Designing a minibinder against a thioredoxin

The target is thiol reductase thioredoxin from Marivirga lumbricoides.

Target sequence: MIELTEDNLKEIVETNDMVMVQYGATWCGNCKITKPKFRRLGDENENIKFVYVDAEKLPNSRALAEVSNLPTFAGFRNGKLVNSVAGNKPSIITDLLNEVTNN

Starting binder sequence: GVRVRIRRTRRGTLYVSYRRPGRRWKYMIITRAREEIDELFEDTVEFFEEQGEAEISEDPAEVEFDNEQDAEALIDYMEDYLDD

Computed backbone of the complex, before any changes:
């Protein structure tokens, strides 16, 4: 899992076949709860880039998925947004991952 | 603050106990596949470690939350596992 420090998510999305993103913030309890599961899925799927983005600090990276609530999870394939889903339900990340791998 | 305690069994059960200040202990019993319970336990311990000093014991793992919002987020997250 990459914790993004530069506002360059667009470059990552364009140079990797599949990218999963968690948008969060340091004050966000629901983001903190979902982060371990997101990291675990990244460790289990090393062929896919898993990126954590602070949606308050990185506006250009945020704009790729039009984030309105936190956490928001976004999946990209071949440089294009496949889907984005807000919420903290345990199934959200795995369902989105399946959409990315099946698109 | 809010105290949360988790304990797992090898049969795929997670016991979650929590107490809000000035209130009784409450608990949830989450039954899932063994691997899913192990992952949930380990992910929750990682979350506990981000809250500062957690009891690192595998049984029970426990933290007292300073941030009530973080504790409530965890409780709500665990409640989602009660729905199948």
């Amino acid at each position: 899992m990459i914790e993004l420090t530069e506002d360059n998510l667009k470059e990552i999305v364009e140079t990797n076949d599949m990218v999963m993103v968690q948008y969060g913030a340091t004050w966000c309890g629901n983001c903190k709860i979902t982060k371990p599961k997101f990291r675990r899925l990244g460790d289990e799927n090393e062929n896919i880039k898993f990126v954590y983005v602070d949606a308050e600090k990185l506006p250009n990276s945020r704009a790729l998925a039009e984030v309105s609530n936190l956490p928001t999870f976004a999946g990209f394939r071949n440089g294009k947004l496949v889907n984005s889903v807000a919420g903290n339900k345990p199934s959200i990340i795995t369902d989105l991952l399946n959409e990315v791998t099946n698109n | 603050g809010v105290r949360v305690r988790i304990r797992r069994t090898r049969r795929g059960t997670l016991y979650v106990s929590y107490r809000r200040p000035g209130r009784r202990w409450k608990y949830m019993i989450i039954t899932r596949a063994r691997e899913e319970i192990d992952e949930l336990f380990e992910d929750t311990v990682e979350f506990f470690e981000e809250q500062g000093e957690a009891e690192i014991s595998e049984d029970p793992a426990e933290v007292e939350f300073d941030n009530e919002q973080d504790a409530e987020a965890l409780i709500d997250y665990m409640e989602d596992y009660l729905d199948d």

Nothing here is measured in a lab: the structures and the outcomes are all computed predictions.

Round 1 makes three mutations, E46→N/A73→M/Y77→L. The binder's E46 lies against target P36 and forms a salt bridge with target R39, while A73 meets target G29 and N30, and Y77 meets target I33, N88 and P90. The variant scores far below the starting design and cannot be placed reliably on the target. Losing a charge pair and a broad aromatic surface could both hurt, but the effects cannot be separated.

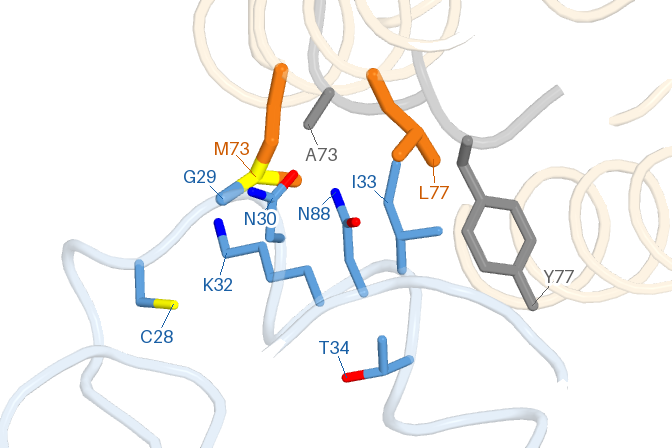
A73→M and Y77→L near target G29, N30, I33 and N88, with old side chains in gray, new ones in orange and target residues in blue. The close-ups each come from a single predicted structure, whose polar contacts are dashed; some don't hold up in repeat predictions, and the text doesn't count them.

Round 2 tries P60→T in the binder's fourth strand, where the proline has no lasting contact with the target. This scores far above the starting design and becomes the best design so far. The threonine makes no steady contact either, so the interface does not explain the gain. One possibility is that threonine, which suits strands and has the backbone NH that proline lacks, helps the binder's own fold.

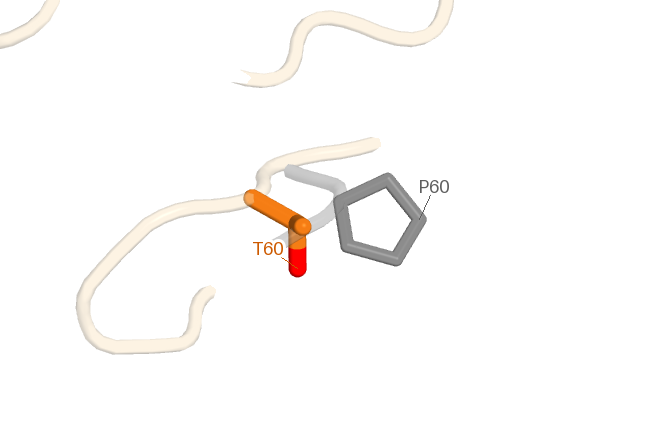
P60→T, with no target residue near enough to draw.

In round 3, E39→D shortens an acid in the binder's first helix that rests against target R40 and near the like charge of target E44. It scores above the best design so far and is kept. The aspartate is still near E44 but now forms a salt bridge with R40, so the shorter side chain probably positions its charge better.

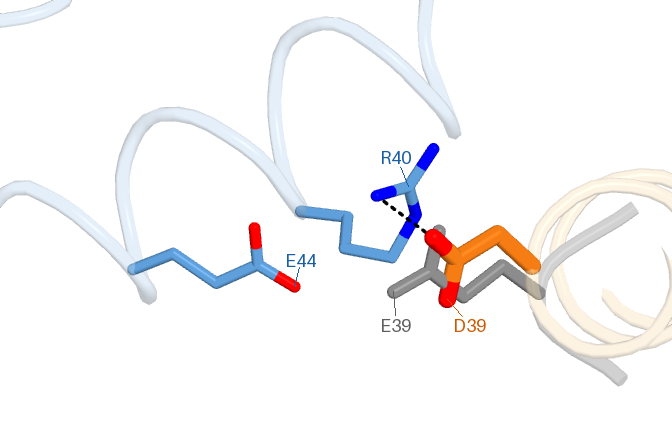
E39→D beside target R40 and E44.

Round 4 tests Y81→L in the binder's second helix, where the tyrosine lies against target P90. The result scores below the best design so far. Leucine still reaches P90, but the binder's D43, A73 and D80 lose close contact with target R40, N30 and P90, respectively. Aromatic rings stack well on proline, and this one may help seat the whole binder.

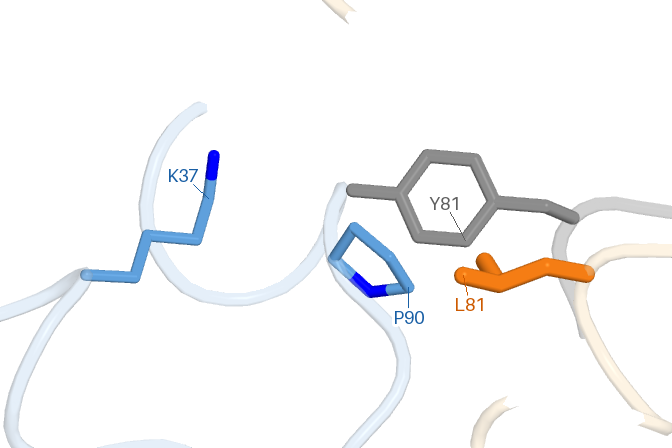
Y81→L with target K37 and P90.

Round 5 combines D39→K/E46→Q/D70→S. These binder acids form salt bridges with target R40, R39 and K32, respectively, with D70 reaching from the second helix. The combination scores far below the best design so far, and no dependable arrangement of the complex emerges. Stripping negative charge from a surface that faces basic residues, and adding a lysine, is the likely cause, though no mutation is tested alone here.

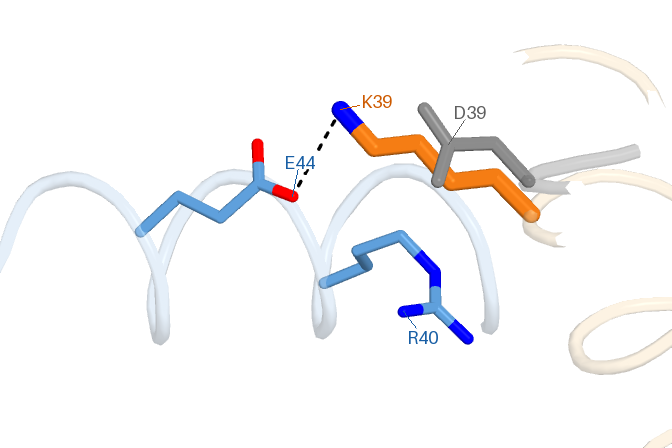
D39→K near target R40 and E44.

Round 6 makes D70→E, lengthening the binder aspartate that lies against target K32 and pairs with its charge. Conservative as it is, the mutation scores far below the best design so far. Glutamate keeps both interactions with K32, while the binder's A73 loses touch with target G29. The extra methylene may shift the helix, but the contacts say little about why the drop is so large.

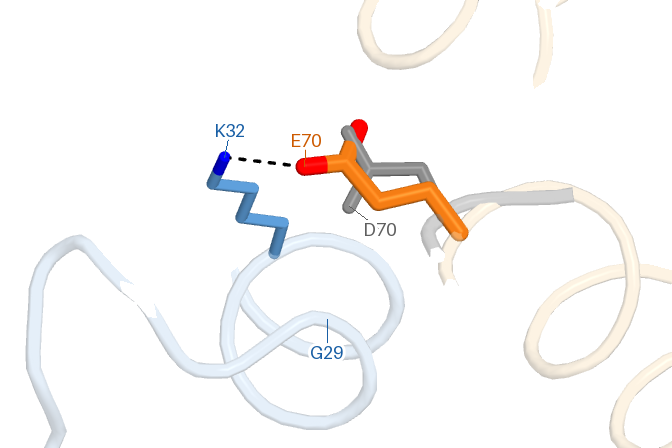
D70→E alongside target G29 and K32.

Round 7 removes the same binder side chain, the partner of target K32, with D70→G. This too scores far below the best design so far, and the binder's position becomes uncertain. Glycine cannot form the salt bridge and tends to destabilize helices, and either could contribute.

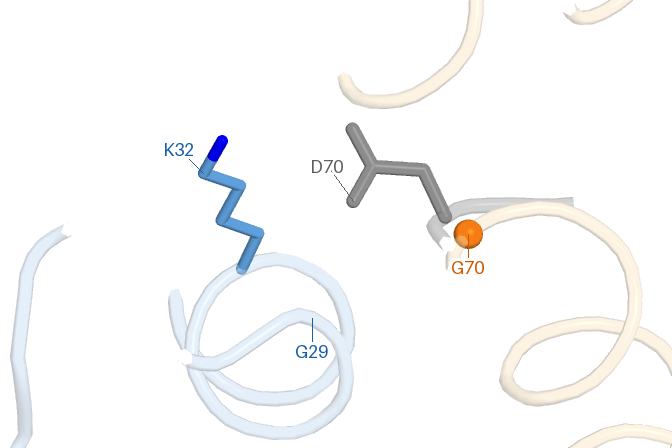
D70→G with target G29 and K32.

In round 8, A73→L enlarges the small residue of the binder's second helix that meets target G29 and N30. It scores about level with the best design so far and is not adopted. Leucine touches the same residues, while the binder's D70 loses its snug fit against target K32 but keeps the salt bridge. There seems to be room for more bulk, with no net benefit.

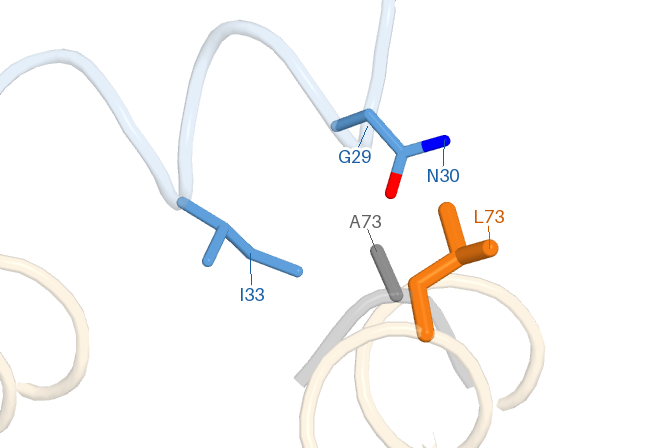
A73→L facing target G29, N30 and I33.

Round 9 returns to the binder tyrosine on target P90 with Y81→E. The variant scores far below the best design so far, although glutamate still touches P90. A charged side chain is probably a poor cover for the nonpolar proline ring. Together with the leucine result, this suggests that nonpolar surface helps here and an aromatic ring helps more.

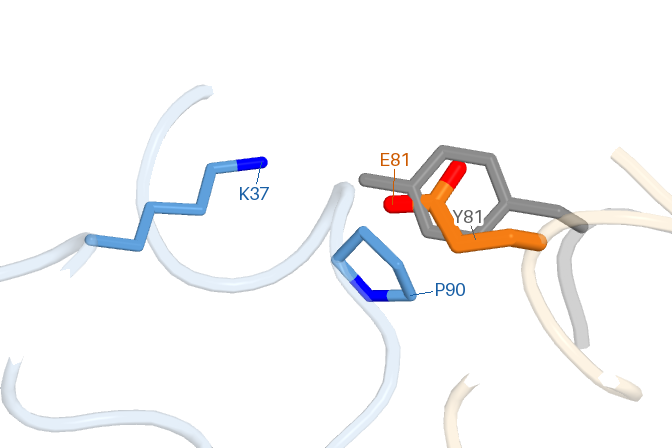
Y81→E near target K37 and P90.

Round 10 applies D70→K, reversing the charge of the binder residue paired with target K32. It scores far below the best design so far, with no trustworthy placement on the target. Two facing lysines would be expected to repel. Since glutamate and glycine also fare badly, the position appears to need both the charge and the short reach of aspartate.

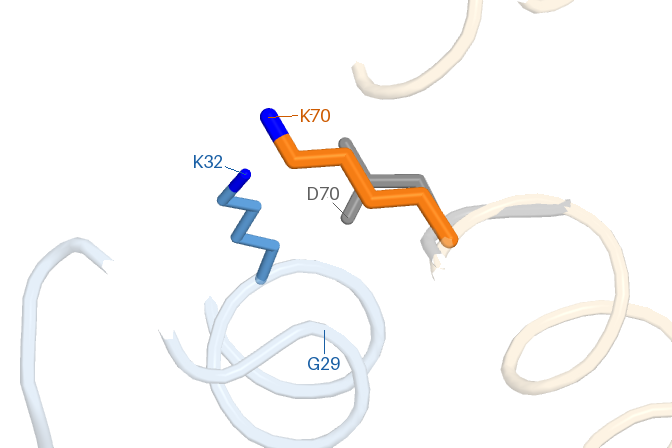
D70→K near target G29 and K32, with the variant laid onto the earlier design's pose.

Round 11 brings together D43→K/F47→W/Y81→K. In the binder's first helix, D43 touches target P36, K37 and R40, forming a salt bridge with R40, and F47 covers target K32 and I33. The binder's Y81 sits on target P90. This set scores far below the best design so far and leaves the complex poorly defined. Added positive charge, a bulkier ring at 47 and the loss of the tyrosine are all plausible contributors.

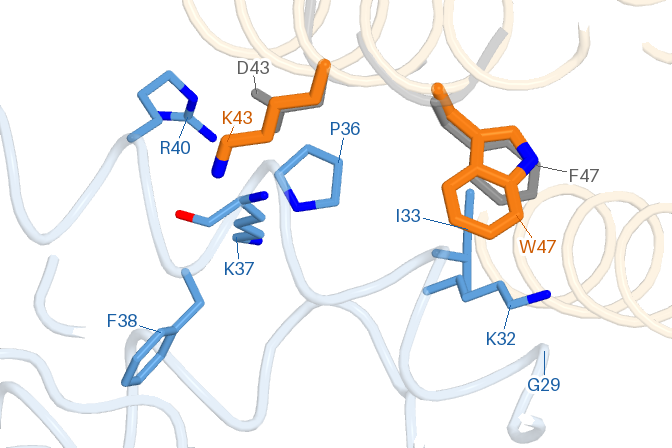
F47→W and D43→K near target K32, I33, P36, K37 and R40, with the variant laid onto the earlier design's pose.

Round 12 tries F47→R/D70→Q/D80→Q. The binder's F47 lies on target K32 and I33, D70 pairs with target K32, and D80, in the second helix, touches target P90. The design scores far below the best design so far, and the prediction cannot settle on how it docks. Trading an acid and a hydrophobic ring beside K32 for an amide and a positive charge probably suits this patch poorly, though the share of each mutation is unknown.

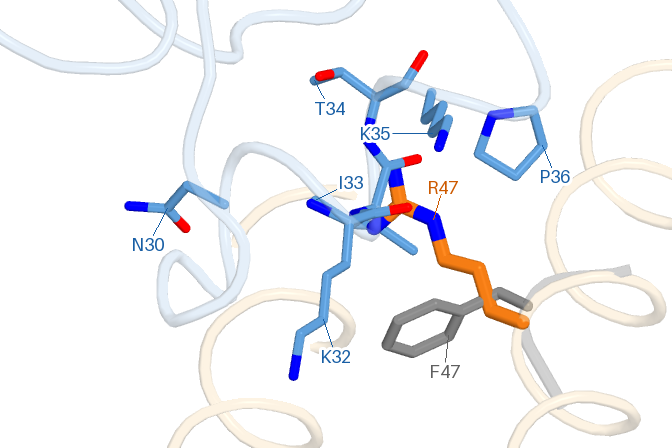
F47→R near target K32, I33 and P36, with the variant laid onto the earlier design's pose.

Round 13 changes only the binder phenylalanine that spans target K32 and I33, with F47→M. It scores below the best design so far. Methionine holds on to I33 but loses K32. The broad ring seems better able to cover both the isoleucine and the hydrocarbon stem of the lysine.

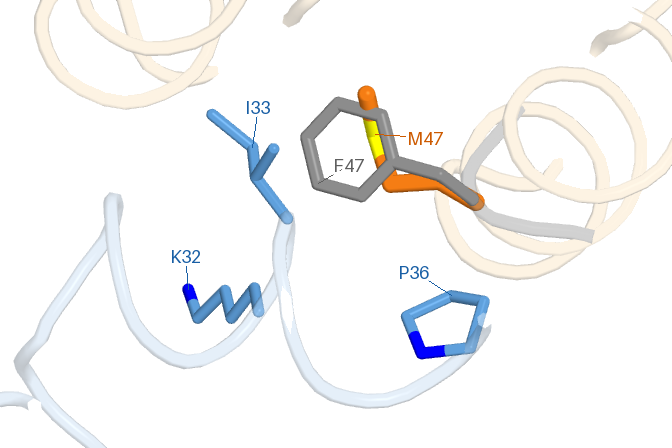
F47→M with target K32, I33 and P36.

In round 14, F47→L/A73→G/L74→S shrinks three binder side chains. F47 contacts target K32 and I33, A73 contacts target G29 and N30, and L74, in the second helix, contacts target I33. The variant scores far below the best design so far. L47 keeps the old contacts, but G73 only grazes target N30, I33 and N88, and S74 hardly reaches I33. The binder's D70 lets go of target K32, and its Y77 trades target N88 for T34. New contacts from binder E42 to target R40 and from binder D80 to target K89 do not compensate. Thinning the nonpolar cluster around I33 probably unseats the interface.

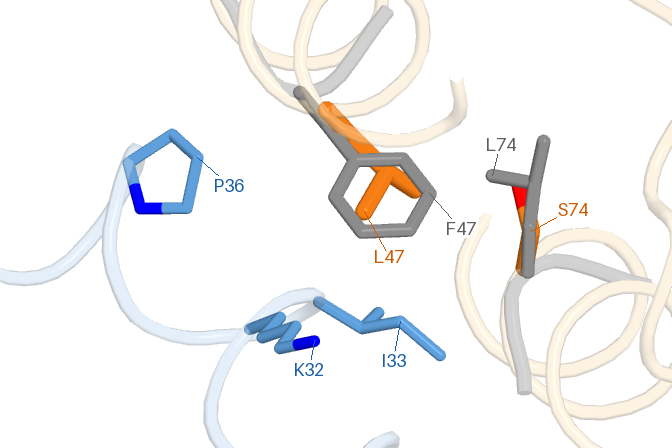
F47→L and L74→S around target K32, I33 and P36.

Round 15 makes D70→E/A73→Y/D80→V along the binder's second helix, where the old residues meet target K32, G29 and N30, and P90, respectively. It scores far below the best design so far. E70 keeps the salt bridge without the close fit, Y73 touches only G29, and V80 moves to target K89. The binder's D84 gains contact with target P90 and hydrogen bonds to target S91, but its L74 leaves target I33 and its D43 sits less closely against target R40. D70→E causes a large drop by itself, so the other mutations need not be responsible.

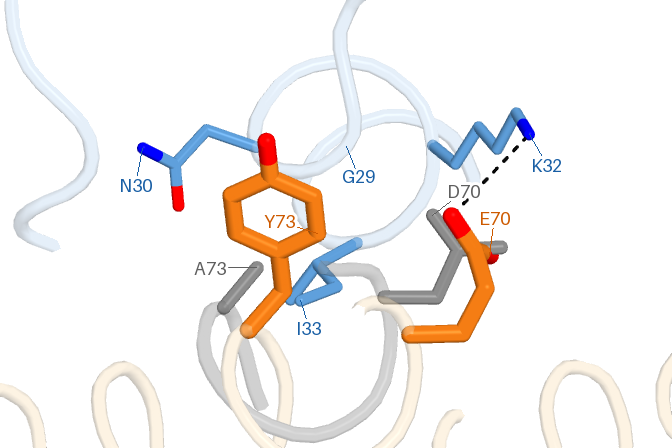
A73→Y and D70→E near target G29, N30, K32 and I33.

Round 16 tests Y27→R/E42→R/D76→N, in the binder's third strand, first helix and second helix. None of the old residues holds a steady contact with the target in the best design so far. The variant scores above that design, and all three mutations are carried forward. R42 only brushes target R40, and R27 and N76 make no lasting contact. The contacts do not account for the gain, and no single mutation can be credited.

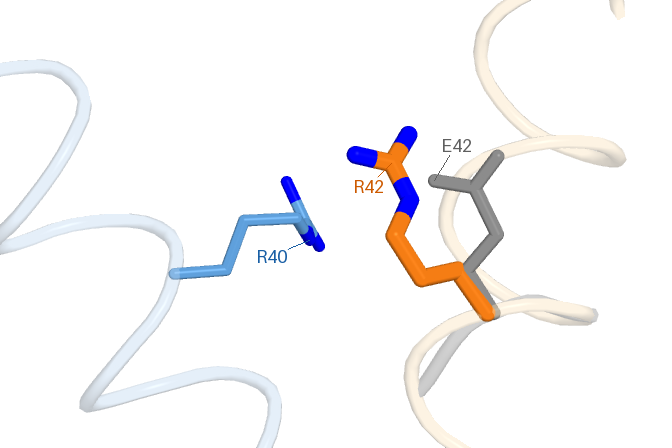
E42→R beside target R40.

Round 17 makes E35→R in the binder's first helix, at a glutamate with no stable target contact. It scores on a par with the best design so far and is not kept. The arginine does form a salt bridge with target E44, but an exposed charge pair at the rim may add little, since both partners are already well solvated.

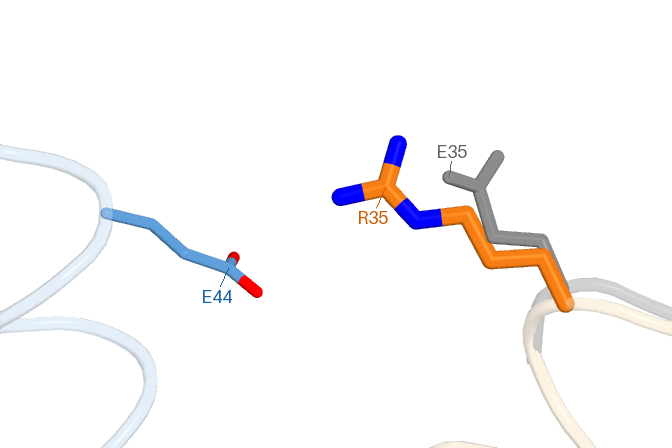
E35→R with target E44.

The best design overall is the one from round 16, carrying Y27→R/E39→D/E42→R/P60→T/D76→N. It scores far above the starting design, and its interface is predicted with confidence.

Final binder sequence: GVRVRIRRTRRGTLYVSYRRPGRRWKRMIITRAREEIDDLFRDTVEFFEEQGEAEISEDTAEVEFDNEQDAEALINYMEDYLDD

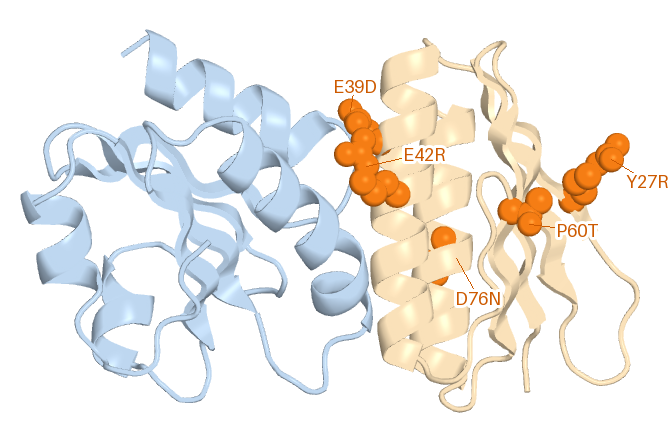
The final complex, with the target in pale blue, the binder in pale orange and side chains that differ from the start as orange spheres.

Against this target, the predictions favor two helices that combine acids with a nonpolar patch. The binder's D39 and D43 pair with target R40, E46 with target R39, and D70 with target K32. Aspartate does better than glutamate at both 39 and 70, while the evidence for D43 and E46 comes only from their contacts and from combined mutations. The binder's F47, L74 and Y77 gather around target I33, and its D80 and Y81 meet target P90, with aromatic rings preferred at 47 and 81. At binder position 73, facing target G29 and N30, either alanine or leucine serves. Away from the interface, the binder does much better with threonine than proline at 60.

The predictions disfavor lengthening, removing or reversing the acid at binder position 70, putting a charge at 81, and thinning the cover over target I33. Positive charge is tolerated at peripheral binder positions such as 35 and 42, but every variant that puts it in place of an acid paired with the target fares badly.